An antibody Fv against an OmpR/PhoB-type domain

The starting design was an antibody Fv set against a mostly helical face of an OmpR/PhoB-type domain-containing protein from Paraburkholderia acidicola. All structures here were computed, and each effect on binding was a judgment of a predicted interface, with nothing measured.

Target: MRLVHDEAGSGSQHEQHVVSTRRAFGEIEFDPTNRSVLRNGVAVRLTRRQFNLAFLLFLHLGGPVSRTMIRDVVWPETFNTQSRTVDTHVCLVRAKLDLYPDSGFRLMSLYGYGYRLERVDEDHA

Starting design: VH: EVQLVESGGGLVQPGGSLRLSCAASGFDIEEHIIHWVRQAPGKGLEWVGLIDPEETRIIYDPKFQDRATISADNSKNTAYLQMNSLRAEDTAVYYCARGLTNTIVYWGQGTLVTVSS VL: DIQMTQSPSSLSASVGDRVTITCRASRDIRYRLNWYQQKPGKAPKVLIYYLFFSLEGVPSRFSGSGSGTDYTLTISSLQPEDFATYYCLQGKSKPPTFGQGTKVEIK

Backbone model:
């Protein structure tokens, strides 16, 4: 039996021996142990590469992720992964997880550097 | 496909010097961080230093900074660790390894350095 | 420097047991924790990097968890090939630092 361990709060005052690795970012929840992701409770089918890329971007939510870090985390065994391969996978992740402003996220290209995933709030603006 | 092979270990007298080599294959050493890590017999892992070609930086653990020199020769696809003023406590297996931004991923097999009279 | 305190220093377990190994950092390392396995006479090999990721071929029974200063490696059902020494490494600040190691032995 495994329990969900929410790391969003401060401190670990209620820590249990069984620790869940699940991470939630609003409507999107990752399970890195099983390499699965839910959007609004519904499973989204990702390849291992797509999962790792998506999770890496969400772990850095609001901050930049360089192409080099993407290559090293997602393709650690593959030398000289082409920029086109990275861009194609980013496009697939964006589409499969619906990472568009209308759905609360913006996945931005940072020309010459990499990508940044941002939470987009629909407040009043 | 990614391989790192250390060489240059052996028996050295106290006060001596040694230069270890780390020959890389399956990747270009000038594009990756190379770490040096050592392990005394029966002991844990101890980080020695790194060379970061992207930031043009070499960083040492302070305990080695006055005795160690890390370098690379891109034409030979080889990194080096020079250790001077060796002591008996420097007896260890020395590893080189290819790193990521925040980790070490691929390790060489290690080369044994024995410092003894 | 960030100090890493790994516990326990050794443990005995049977095949099929659930094993947990912890590392505590002297400061917040924000998921920059790595786990390595080393068998006698062999080089270390990475099990988990950046707390959550593993190379292809690493069994799913190995998982990392934690946050802030407290991190755990879990082996959900120990196998005969898992008897080894395990090390954590923080990669948040330079110099990166290893924990002291945990030897997992057969009971």

Binder residues carry H: or L: for heavy or light chain and are numbered sequentially along each, while target residues have no prefix. In CDR-L2, L:Tyr50, L:Phe52 and L:Phe53 covered a largely hydrophobic patch including Phe55, Leu56, Leu59, Met69 and Val73. The neighboring framework residue L:Tyr49 also met Val73, and L:Tyr31 reached Arg23. The heavy chain lay against Asp72 and the loop bearing Pro76, Glu77 and Phe79.

The first design, L:Y49L, was predicted to lose much of its affinity. L:Tyr49 had rested on Val73 and hydrogen-bonded to its backbone. Leucine is shorter and cannot make that bond, and no reliable pose emerged.

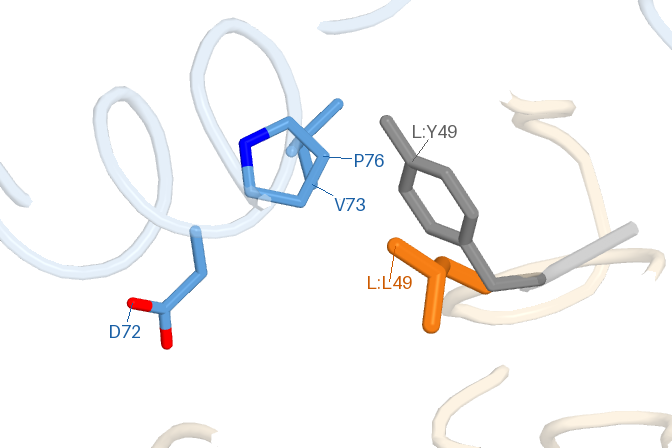
L:Y49L near Asp72, Val73 and Pro76, with the old side chain gray, the new one orange and target residues blue. These views use one predicted model apiece and draw its polar contacts as dashes; the text goes by what most predictions agree on, which may be fewer bonds.

L:Y49F came out weaker in predicted binding than the current lead, still the starting design. The ring packed against Val73 and Pro76, but the bond to Val73 was gone, as was one from H:Arg98 to the Pro76 backbone. Since phenylalanine lacks only the hydroxyl, that group appeared to matter.

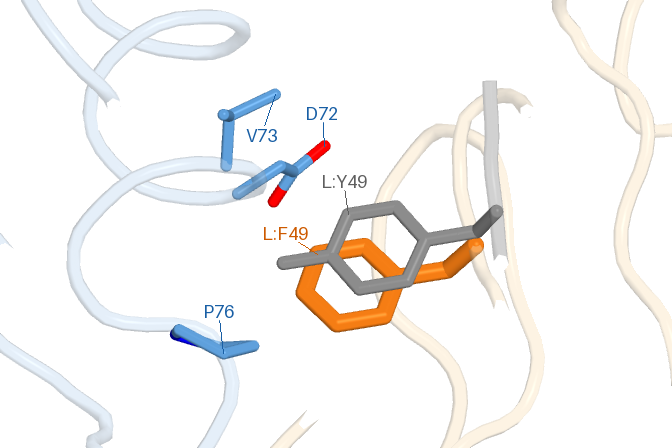
L:Y49F beside Asp72, Val73 and Pro76.

With L:Y49R applied, binding was presumably much reduced, and the Fv could not be placed with confidence. Arginine can donate hydrogen bonds, but a flexible, charged chain was probably a poor substitute for a ring against Val73. Tyrosine seemed to supply both the shape and the polar tip needed here.

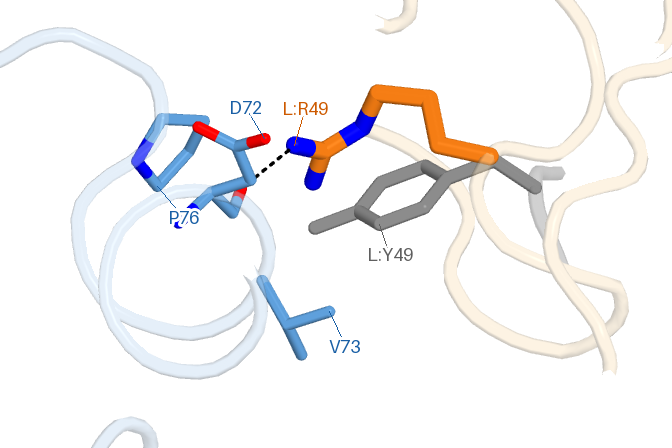
L:Y49R with Asp72, Val73 and Pro76.

The paired swap L:R32T/L:F53Y loosened the modelled hold on the target. L:Arg32 had only grazed His60, and threonine found no lasting partner. L:Phe53 had nestled among Asn52, Phe55, Leu56, Leu59 and Val73. In a shifted pose, tyrosine bonded to the Asn52 and Leu56 backbones but packed only against Asn52 and Val73. The new bonds may not have repaid the lost hydrophobic contact, though neither swap was tested alone.

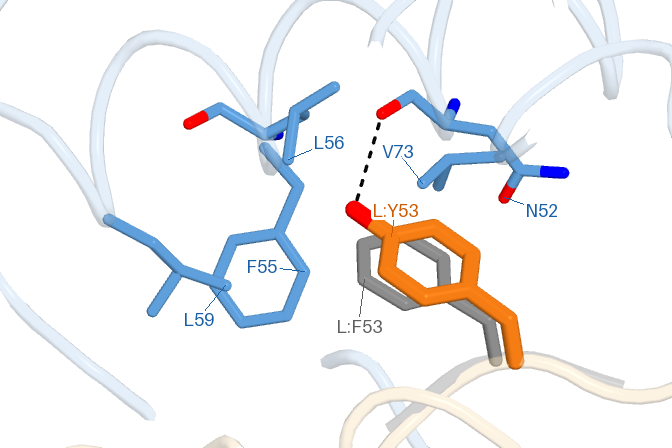
L:F53Y among Asn52, Phe55, Leu56, Leu59 and Val73.

Benchmarked against the current lead, L:Y49F/L:Y50Q ranked far lower for predicted binding and gave no dependable pose. L:Tyr50 had hydrogen-bonded to His60 and leaned on Met69. Because L:Y49F alone had done less harm, losing this second ring probably added to the damage.

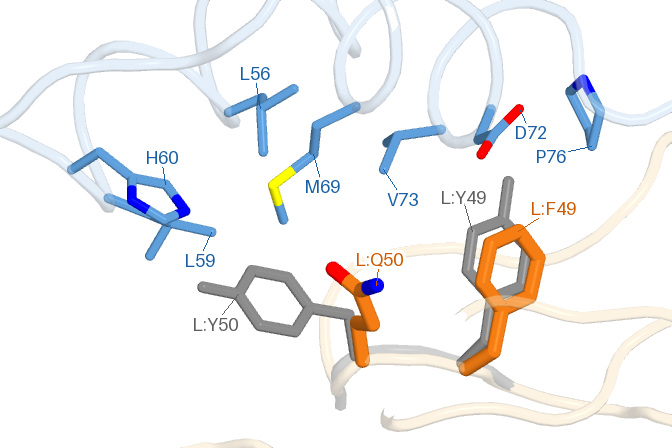
L:Y49F/L:Y50Q laid onto the earlier design's pose, near Leu56, His60, Met69, Val73 and Pro76.

The H:D28T/L:F52Y design was predicted to gain affinity, and it became the current lead. The pose moved, with H:28 lacking a steady contact before and after. L:Tyr52 kept the packing on Pro32, Phe55 and Leu59 and turned a simple contact with Arg23 into a hydrogen bond. A hydroxyl plausibly suited this polar rim of the patch, although the heavy-chain swap may have contributed.

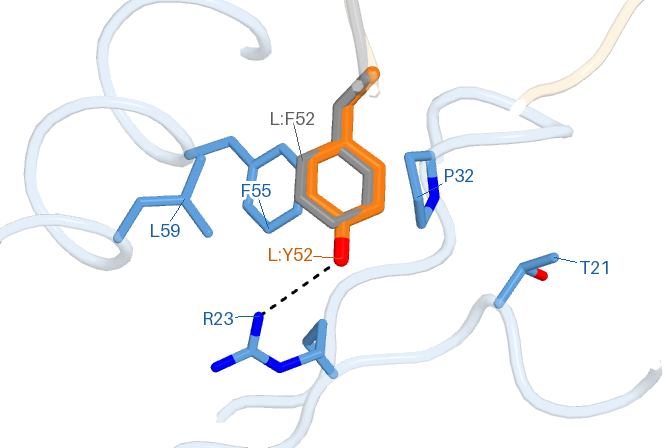
L:F52Y with Thr21, Arg23, Pro32, Phe55 and Leu59.

L:R30G was stronger than the current lead in the prediction and was carried forward. Neither arginine nor glycine held on to the target at this CDR-L1 position, but the pose shifted and L:Tyr50 gained packing on Val73. The benefit was probably indirect, perhaps through greater backbone freedom or the removal of a positive charge.

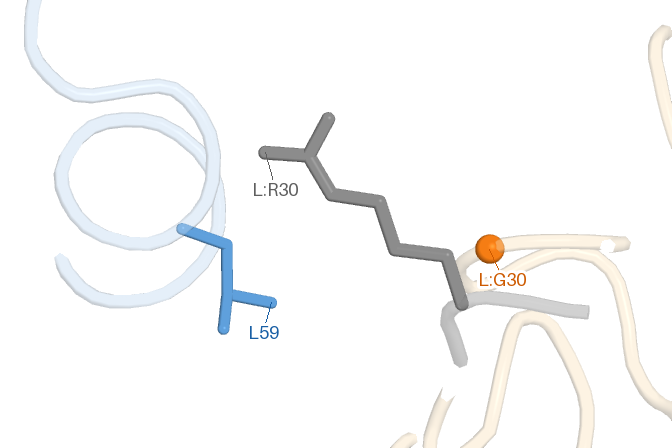
L:R30G near Leu59.

With H:Y106L/L:Y31H/L:S54E applied, expected binding fell sharply. H:Tyr106 of CDR-H3 had lain on Pro76 and Glu77 and bonded to the latter's backbone, whereas leucine kept no steady contact. L:Tyr31, by now bonded to the Leu59 backbone, gave way to a histidine that still touched Leu59 but bonded to Arg23. L:Glu54 added a salt bridge with Arg35. In the altered pose, however, H:Thr101 lost its hydrogen bonds to Asp72 and H:Leu100 left Pro76, suggesting that the light-chain gains could not offset a disengaged CDR-H3.

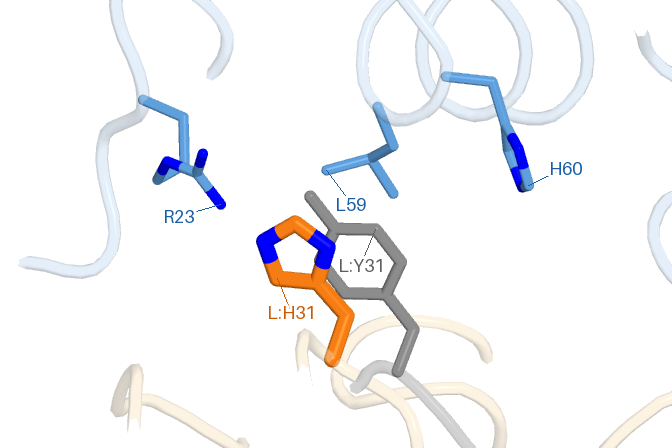
L:Y31H beside Arg23, Leu59 and His60.

The swaps H:R98K/L:Y31W made the computed hold far looser. Lysine traded the arginine's bond to the Pro76 backbone for a salt bridge with Asp72, and the bulky tryptophan sat on His60 instead of Leu59. As the Fv moved, H:Thr101 again lost Asp72, and L:Tyr50 came off Leu56. Either swap could have unseated it.

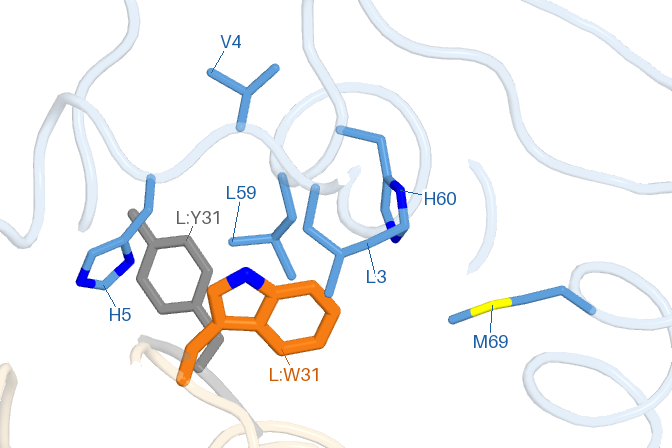
L:Y31W with the old binder laid onto the new pose, showing target residues including Leu59, His60 and Met69.

H:E31L/L:Y50N ranked far below the current lead for predicted binding, with no trustworthy placement. H:Glu31 had lacked a stable partner, while L:Tyr50 had spanned Leu56, Met69 and Val73 and bonded to His60. Like glutamine earlier, a small amide probably could not cover that hydrophobic surface, though neither was tried by itself.

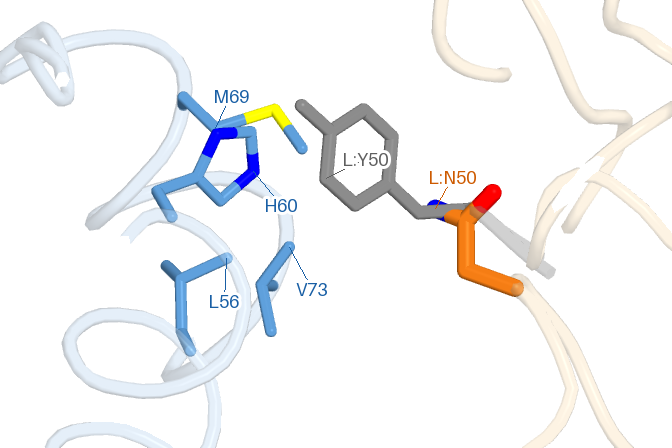
L:Y50N with Leu56, His60, Met69 and Val73.

The H:N102L design was expected to lose a great deal of affinity. The asparagine had merely brushed Met69, and leucine made no consistent contact, so direct contacts did not explain the drop. The pose changed: L:Tyr31 gained a bond to His60, but H:Leu100 lost Pro76 and H:Thr101 lost Asp72. The asparagine may have helped shape CDR-H3.

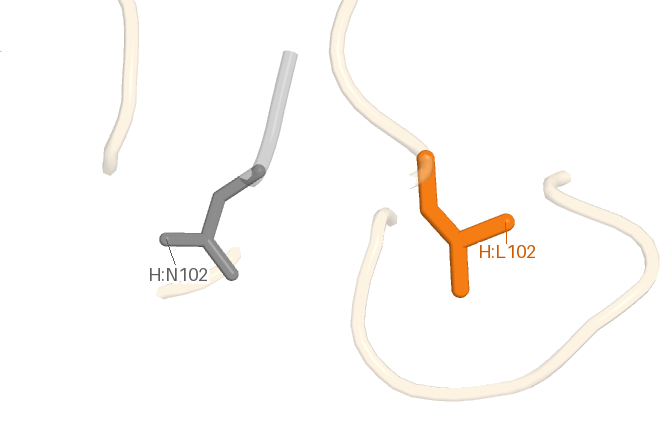
H:N102L with the old binder laid onto the new pose and no target residue close enough to draw.

Set against the current lead, H:E31D/H:T101S/L:Y31L was stronger in predicted binding and replaced it. H:Asp31, like the glutamate, stayed unengaged. H:Ser101 gave up threonine's packing on Asp72 but kept both the backbone and side-chain hydrogen bonds, so the methyl group seemed dispensable. L:Leu31 dropped the bond to the Leu59 backbone and packed on both Leu59 and His60. A compact nonpolar side chain may have fitted that edge well, but the gain belonged to the three swaps together.

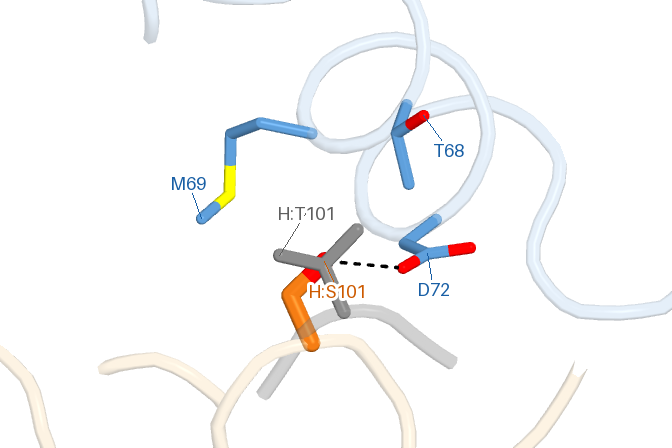
H:T101S near Thr68, Met69 and Asp72.

With H:S101R/H:N102Y/L:F53L applied, modelled binding was greatly reduced. Arginine lost the serine's bonds to Asp72 despite its complementary charge, and H:102 remained out of contact. L:Leu53 retained only Asn52 of the phenylalanine's neighbors. The Fv repositioned, with H:His32 reaching Phe79 and H:Arg98 reaching Glu77, while H:Tyr106 lost its bonds to that loop. Both chains had given up contacts, so no one swap could be blamed.

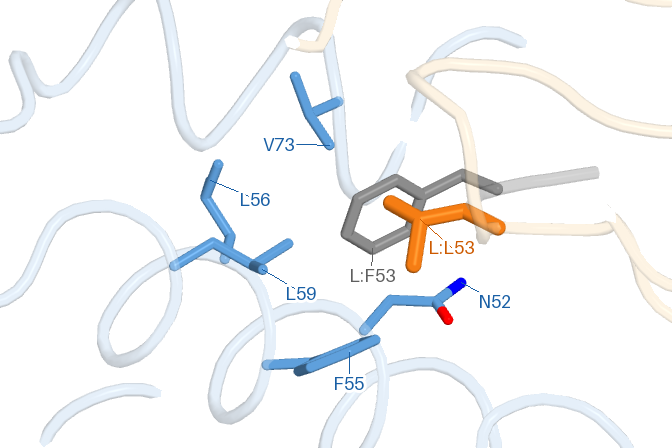
L:F53L among Asn52, Phe55, Leu56, Leu59 and Val73.

The pair H:T56G/L:P96L gave a looser predicted hold. Neither position, in CDR-H2 and CDR-L3 respectively, steadily touched the target before or after. L:Glu56 gained a salt bridge with Arg48, but L:Ser54 lost a bond to that residue and H:Tyr106 no longer packed on Pro76. Adding a glycine or removing a proline may have relaxed the supporting loops.

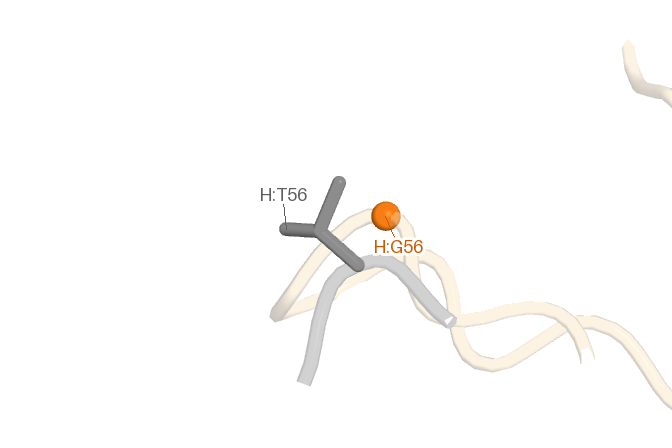
H:T56G with the old binder laid onto the new pose and no target residue within drawing distance.

Compared with the current lead, H:Y106K/L:R32V/L:F53I ranked much lower for predicted binding and yielded no credible pose. L:Arg32 had made only glancing contact with Met69. The likelier causes were the two lost rings, H:Tyr106 on Pro76 and Glu77 and L:Phe53 in the hydrophobic patch, though their effects could not be separated.

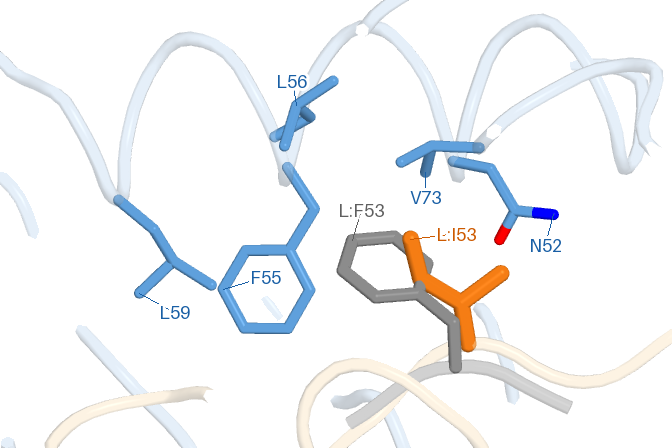
L:F53I with Asn52, Phe55, Leu56, Leu59 and Val73.

The best design overall therefore carried H:D28T/H:E31D/H:T101S/L:R30G/L:Y31L/L:F52Y. It had a confidently modelled interface, in which H:Thr28 now joined H:Phe27 on Phe79, and was predicted to bind far better than the start.

Final design: VH: EVQLVESGGGLVQPGGSLRLSCAASGFTIEDHIIHWVRQAPGKGLEWVGLIDPEETRIIYDPKFQDRATISADNSKNTAYLQMNSLRAEDTAVYYCARGLSNTIVYWGQGTLVTVSS VL: DIQMTQSPSSLSASVGDRVTITCRASRDIGLRLNWYQQKPGKAPKVLIYYLYFSLEGVPSRFSGSGSGTDYTLTISSLQPEDFATYYCLQGKSKPPTFGQGTKVEIK

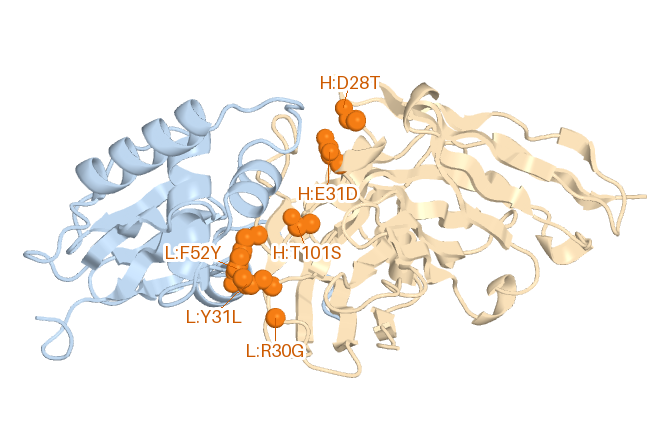
The whole final complex, with the target pale blue, the binder pale orange and side chains that differ from the start as orange spheres.

The predictions favored an aromatic cover for this target's hydrophobic patch: tyrosine at L:49 to reach the Val73 backbone, tyrosine at L:50 toward His60, phenylalanine at L:53 among the nonpolar residues, and tyrosine at L:52 beside Arg23. At the edge they favored leucine at L:31 and glycine at L:30. In CDR-H3 they favored a small hydroxyl side chain at H:101 for Asp72, asparagine at H:102, and H:Arg98, H:Leu100 and H:Tyr106 against the Pro76 loop. Only L:49, L:30 and H:102 were changed in isolation, so the other preferences are less certain. The predictions argued against replacing the central tyrosines and phenylalanine with nonaromatic side chains, accepting a new salt bridge at the cost of existing contacts, and assuming that a residue with little target contact is free to change.